Mutating a nanobody against an AsnC/Lrp ligand-binding domain

The nanobody covers a helix, a neighboring strand and the loop joining them on its target, an AsnC/Lrp transcription regulator ligand-binding domain-containing protein. All structures and outcomes here are computed predictions, not assay results.

Target: MAQAYVLLKVTPGYERNIVKELKDLPEVEDINELYGEWDIITKASVERIEDLDALLSEKMRKIEGVTLTSTMIVAEYKY

Starting nanobody: QVQLQESGGGLVQAGGSLRLSCAASGSISGLSRIDWDRQAPGKQRELVATIISSGTTTYADSVKGRFTISRDNAKNTVYLQMNSLKPEDTAVYYCNADEELAPYEYKQYWGQGTQVTVSS

Numbering is sequential along each chain. The target's helix presents S57, E58, R61 and K62, and the nanobody's CDR3 pairs backbone to backbone with the strand at T67, T69 and T71. Each variant is built on the working design, the best so far, and compared with it. Mutations are always in the nanobody.

1. E to L at position 105 and K to A at position 107 alter CDR3, where E105 grazes the target's L68, T69 and S70, and K107 rests on its L68. How should this variant rank in predicted binding? Result: above the starting design, so it becomes the working design. L105 settles against L68 and S70, while A107 makes only light contact. Nonpolar side chains plausibly suit the surface around L68 better than charged ones, though neither mutation is tested alone.

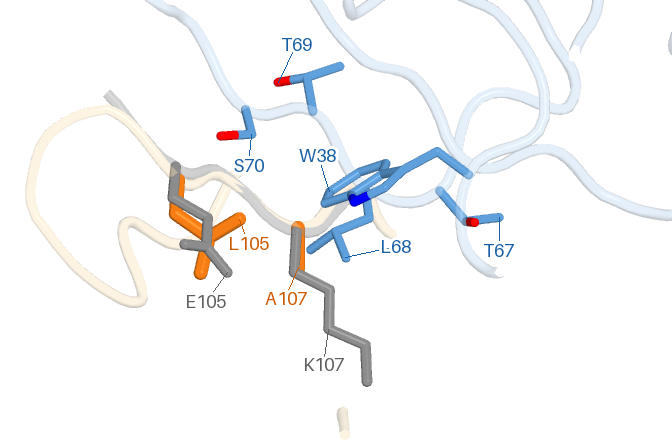
Positions 105 (E to L) and 107 (K to A) near target W38 and T67 to S70, with old side chains gray, new ones orange and target residues blue. The close-ups each come from a single predicted structure, whose polar contacts are dashed; the text follows the consensus of the predictions, so the two can differ.

2. E to R at position 100 reverses a CDR3 charge that has no steady contact with the target. Is predicted binding preserved? Result: yes, essentially, and the working design stays. R100 makes no lasting contact either, which probably explains the indifference.

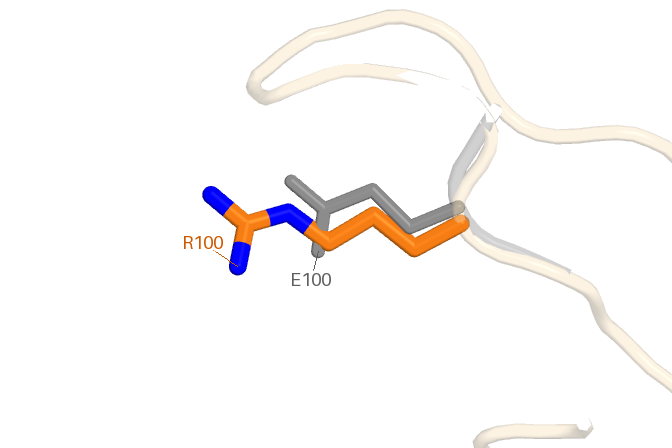
E to R at position 100, with no target residue close enough to draw.

3. Y to F at positions 104 and 106 removes the hydroxyls from CDR3 rings lying against the target, Y104 on T71 and I73, and Y106 on R61. Is this variant a stronger predicted binder? Result: no, it binds about as well and is not adopted. Both phenylalanines keep those contacts and the backbone hydrogen bonds to T71 and T69, so the hydroxyls appear dispensable.

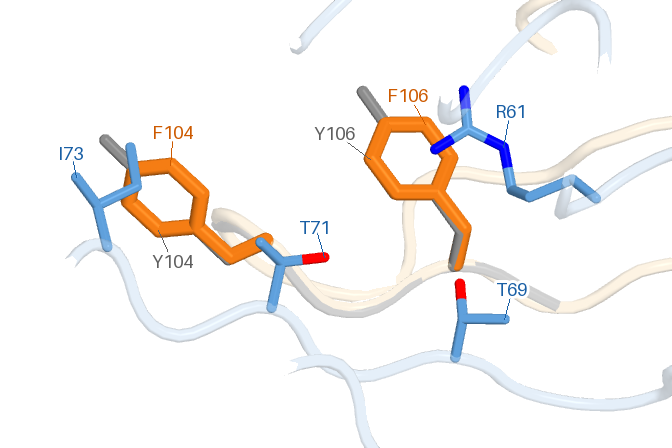
Y to F at positions 104 and 106, with target R61, T69, T71 and I73.

4. Y to V at position 104 and Y to D at position 106 replace those same rings. How would this change predicted engagement? Result: it weakens engagement greatly, and the variant is dropped. It cannot be placed reliably on the target. Losing both broad packing surfaces is a likely cause, but their shares cannot be separated.

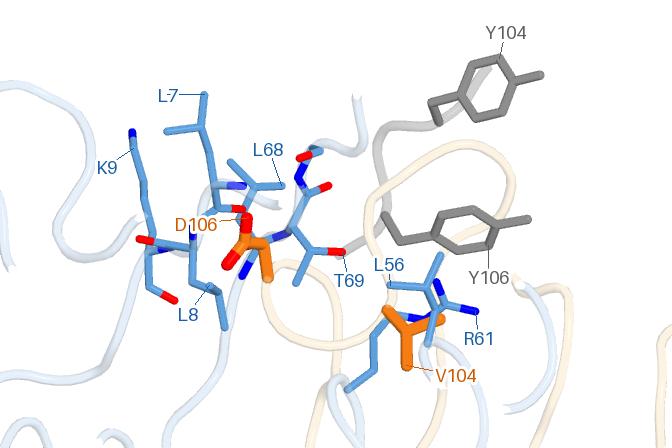
Y to V at position 104 and Y to D at position 106, overlaid on the earlier pose near target residues including L56, R61 and T69.

5. G to I at position 30 adds bulk at a CDR1 site with no stable target contact. Does it disrupt predicted association? Result: no, association is about the same, and the working design stands. I30 also stays clear of the target.

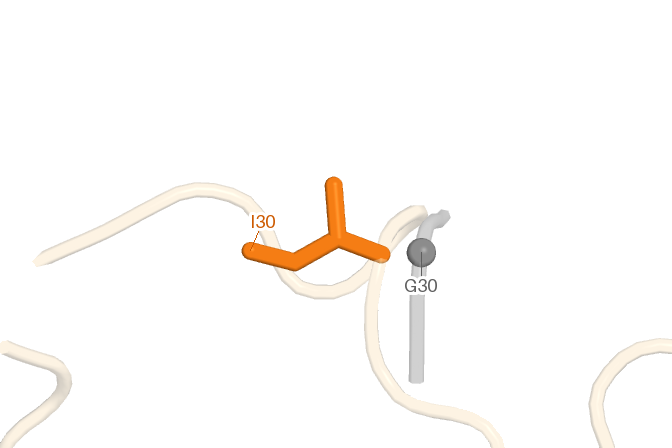
G to I at position 30, with no target residue within drawing range.

6. L to D at position 101 and Y to W at position 106 change a CDR3 residue brushing the target's L68 and the ring on its R61. Where should this variant rank in predicted binding? Result: far below the working design, so it is discarded. No trustworthy bound arrangement emerges. A charge near greasy L68, an oversized ring, or both could be responsible.

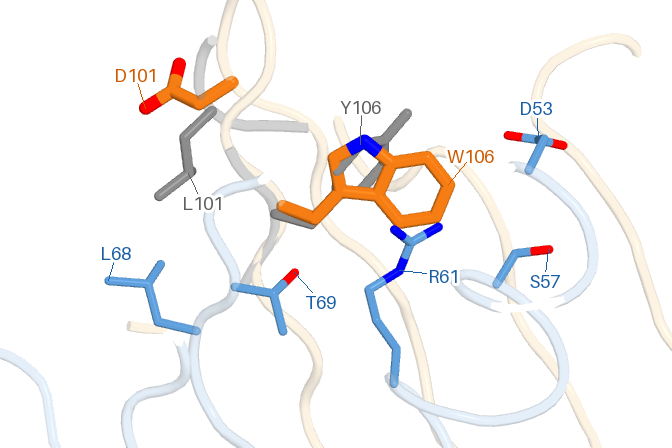
L to D at position 101 and Y to W at position 106, overlaid on the earlier pose near target D53, S57, R61, L68 and T69.

7. R to S at position 33, in CDR1, and L to I at position 101 affect light contacts, R33 with the target's S57 and E58, and L101 with its L68. Is predicted binding preserved? Result: yes, essentially, and neither is kept. S33 skims K62, and I101 still brushes L68. The nanobody's D37 and N96 lose their bonds to K62 at no evident cost, perhaps because its D35 still pairs with that lysine.

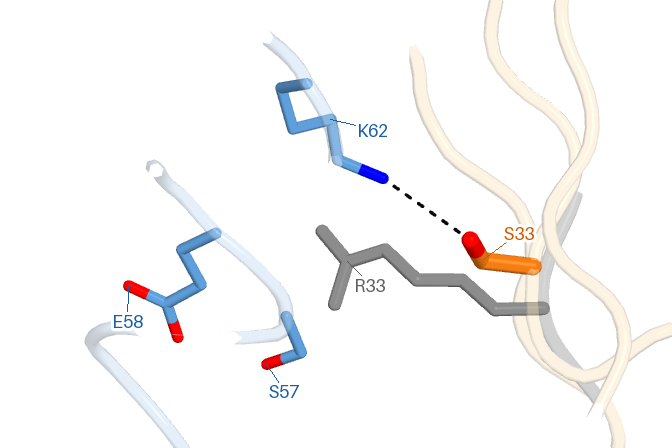
R to S at position 33, with target S57, E58 and K62.

8. Q to D at position 108 changes a CDR3 residue nestled against the target's R61, V66 and T67. Is the variant predicted to bind more strongly? Result: no, about as well, so the working design is unchanged. D108 forms a salt bridge with R61 but gives up contact with V66, and the two effects may cancel.

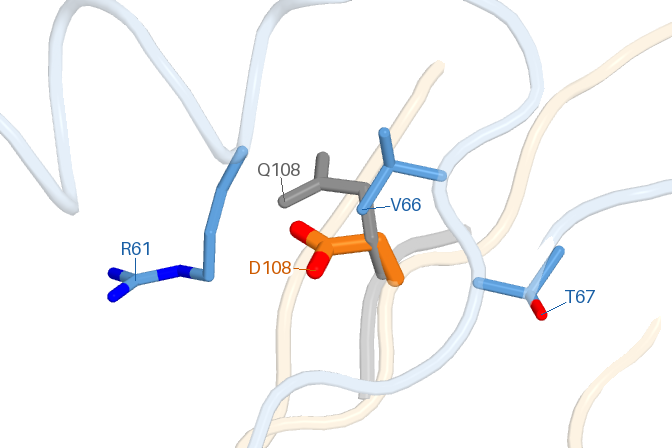
Q to D at position 108, with target R61, V66 and T67.

9. This variant combines R to Y at position 33, D to E at position 35, Y to W at position 106 and A to L at position 107. On the target, R33 grazes the helix, D35 salt-bridges K62, Y106 lies on R61 and A107 skims the strand. How would predicted engagement change? Result: it weakens, and the variant is set aside. Y33 and E35 both bond to K62, W106 stays on R61 and L107 meets L68, but the nanobody's D37 and N96 lose K62. Variant 7 tolerates that same loss, so the contacts leave the decline unexplained.

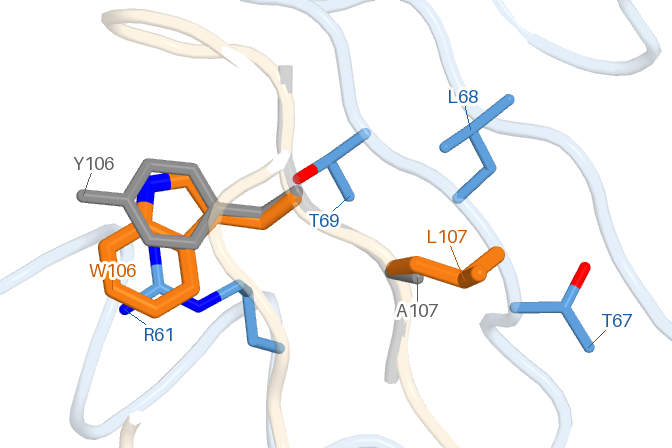
Y to W at position 106 and A to L at position 107, with target R61, T67, L68 and T69.

10. G to I at position 30, L to F at position 31, E to R at position 100 and Q to L at position 108 come together. Only Q108 steadily touches the target, at R61, V66 and T67. Do they disrupt predicted association? Result: no, association is promoted, and all four enter the working design. L108 keeps those partners and the backbone bond to T67, while the other three remain out of contact. Leucine may suit V66 and the hydrocarbon stem of R61. The mutations at 30 and 100 are neutral alone, but those at 31 and 108 are never isolated, so credit is uncertain.

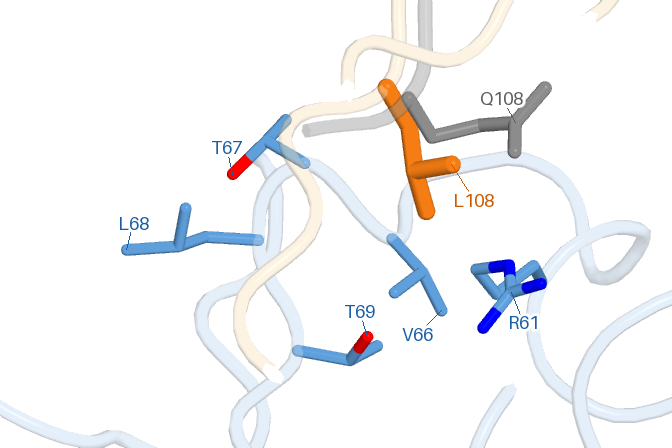
Q to L at position 108, with target R61 and V66 to T69.

11. D to Q at position 98 removes a CDR3 charge that forms a salt bridge with the target's R61. How should the variant rank in predicted binding? Result: above the working design, which it replaces. Q98 lies along R61 and hydrogen-bonds to both it and the backbone of S57. The longer, neutral side chain probably fits the helix better and costs less to bury.

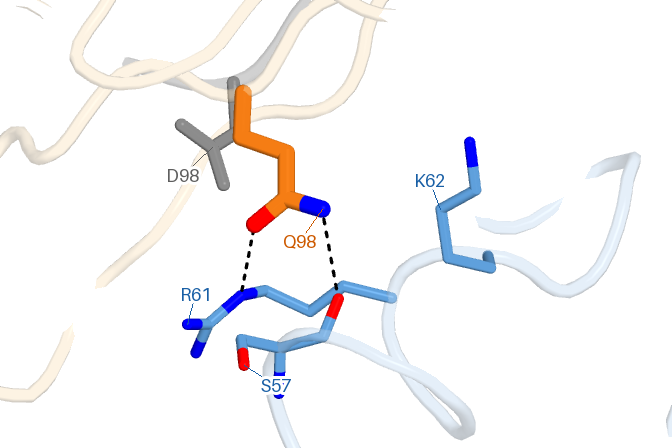
D to Q at position 98, with target S57, R61 and K62.

12. Y to L at position 104, L to S at position 105, Y to W at position 106 and L to F at position 108 rework the CDR3 stretch covering the target's strand and R61. Is predicted binding preserved? Result: no, it is sharply reduced, and the variant is dropped. L104 and W106 reach toward the target's L56, W106 leaves R61, and S105 loses L68, while F108 keeps its partners. The nanobody's D35 and D37 both lose their salt bridges to K62. The binder seems to shift, and new salt bridges elsewhere do not compensate.

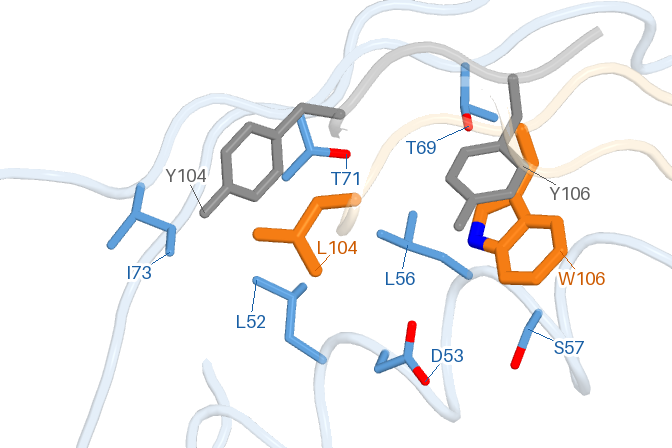
Y to L at position 104 and Y to W at position 106, with target L52, D53, L56, S57, T69, T71 and I73.

13. R to T at position 33 and N to D at position 96 act at the target's helix. R33 now salt-bridges E58 while sitting near the like-charged K62, and N96 of CDR3 hydrogen-bonds to K62. Is this a stronger predicted binder? Result: no, a weaker one, and it is not kept. T33 loses contact, while D96 gains a salt bridge to K62. Losing E58 may matter, or another acid may be unwelcome near the nanobody's D35 and D37.

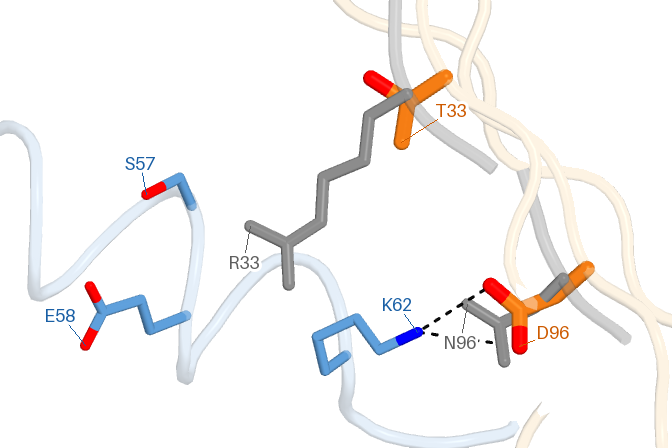
R to T at position 33 and N to D at position 96, with target S57, E58 and K62.

14. L to T at position 105 and L to R at position 108 replace leucines resting on the target, the first on L68 and S70, the second on R61, V66 and T67. How would predicted engagement respond? Result: it weakens greatly, so the working design stays. T105 keeps its partners and adds a hydrogen bond to S70. R108 leaves V66 and lands beside the positive R61 and K62, as several nearby polar bonds disappear. Repulsion is the likeliest explanation, though the mutations are not separated.

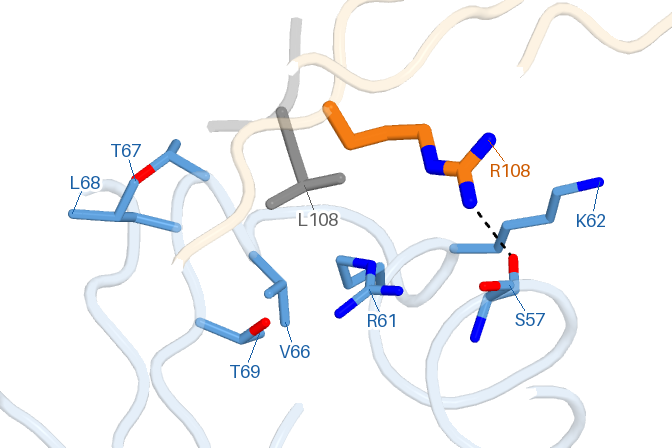
L to R at position 108, with target S57, R61, K62 and V66 to T69.

15. Y to L at position 106 swaps the ring on the target's R61 for a branched side chain. Does it disrupt predicted association? Result: yes, severely, and the variant is rejected. L106 still touches R61 and keeps the backbone bond to T69, but the nanobody's Q98 loses its hydrogen bonds to S57 and R61. A flat ring may hold the arginine in place for its other partners.

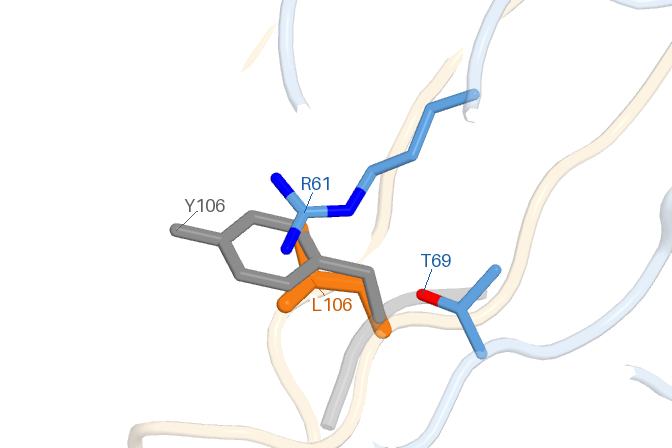
Y to L at position 106, with target R61 and T69.

16. D to P at position 35 replaces the CDR1 acid paired with the target's K62. Where should this variant rank in predicted binding? Result: far below the working design, which stands. P35 only grazes K62, and the nanobody's N96 and R33 lose their bonds to K62 and E58, respectively. Beyond removing the charge, proline may distort the local backbone.

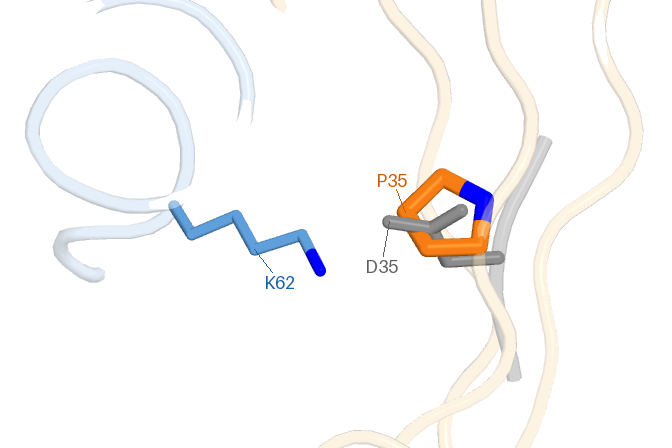
D to P at position 35, with target K62.

The best design overall is variant 11, carrying I30, F31, Q98, R100, L105, A107 and L108. It is predicted to bind far better than the start, with a confidently modelled interface.

Final nanobody: QVQLQESGGGLVQAGGSLRLSCAASGSISIFSRIDWDRQAPGKQRELVATIISSGTTTYADSVKGRFTISRDNAKNTVYLQMNSLKPEDTAVYYCNAQERLAPYLYALYWGQGTQVTVSS

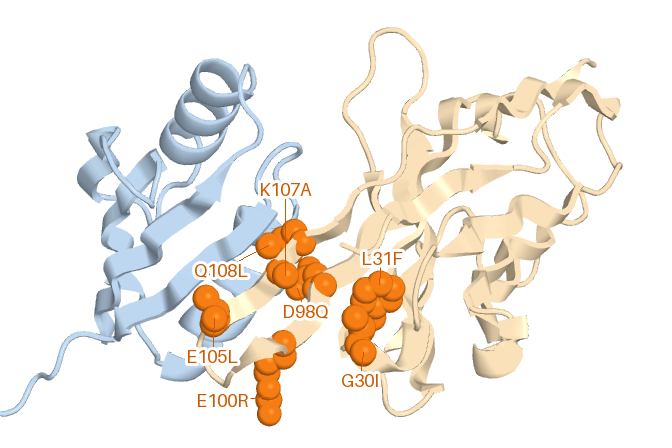
The final complex, with the target pale blue, the nanobody pale orange and side chains differing from the start as orange spheres.

The predictions favor a CDR3 that pairs with the target's strand through the backbone at positions 104, 106 and 108. They favor tyrosine or phenylalanine at 104 and 106, leucine at 105 against the target's L68, and leucine at 108 against its V66 and R61, although the leucines' gains come alongside other mutations. Neutral glutamine at 98 suits R61 better than aspartate.

For the target's K62, the favored nanobody keeps D35, supported by D37 and N96. Its R33 and R45 pair with the target's E58 and E64, and its framework W110, never varied, covers the connecting loop. Positions 30 and 100 appear permissive.

The predictions argue against losing the ring at 106 or placing proline at 35. Tryptophan at 106 and arginine at 108 also look risky, though both appear only in combinations. An added salt bridge is no guarantee of better predicted binding, as this surface seems to reward close fit around R61 more than extra charge.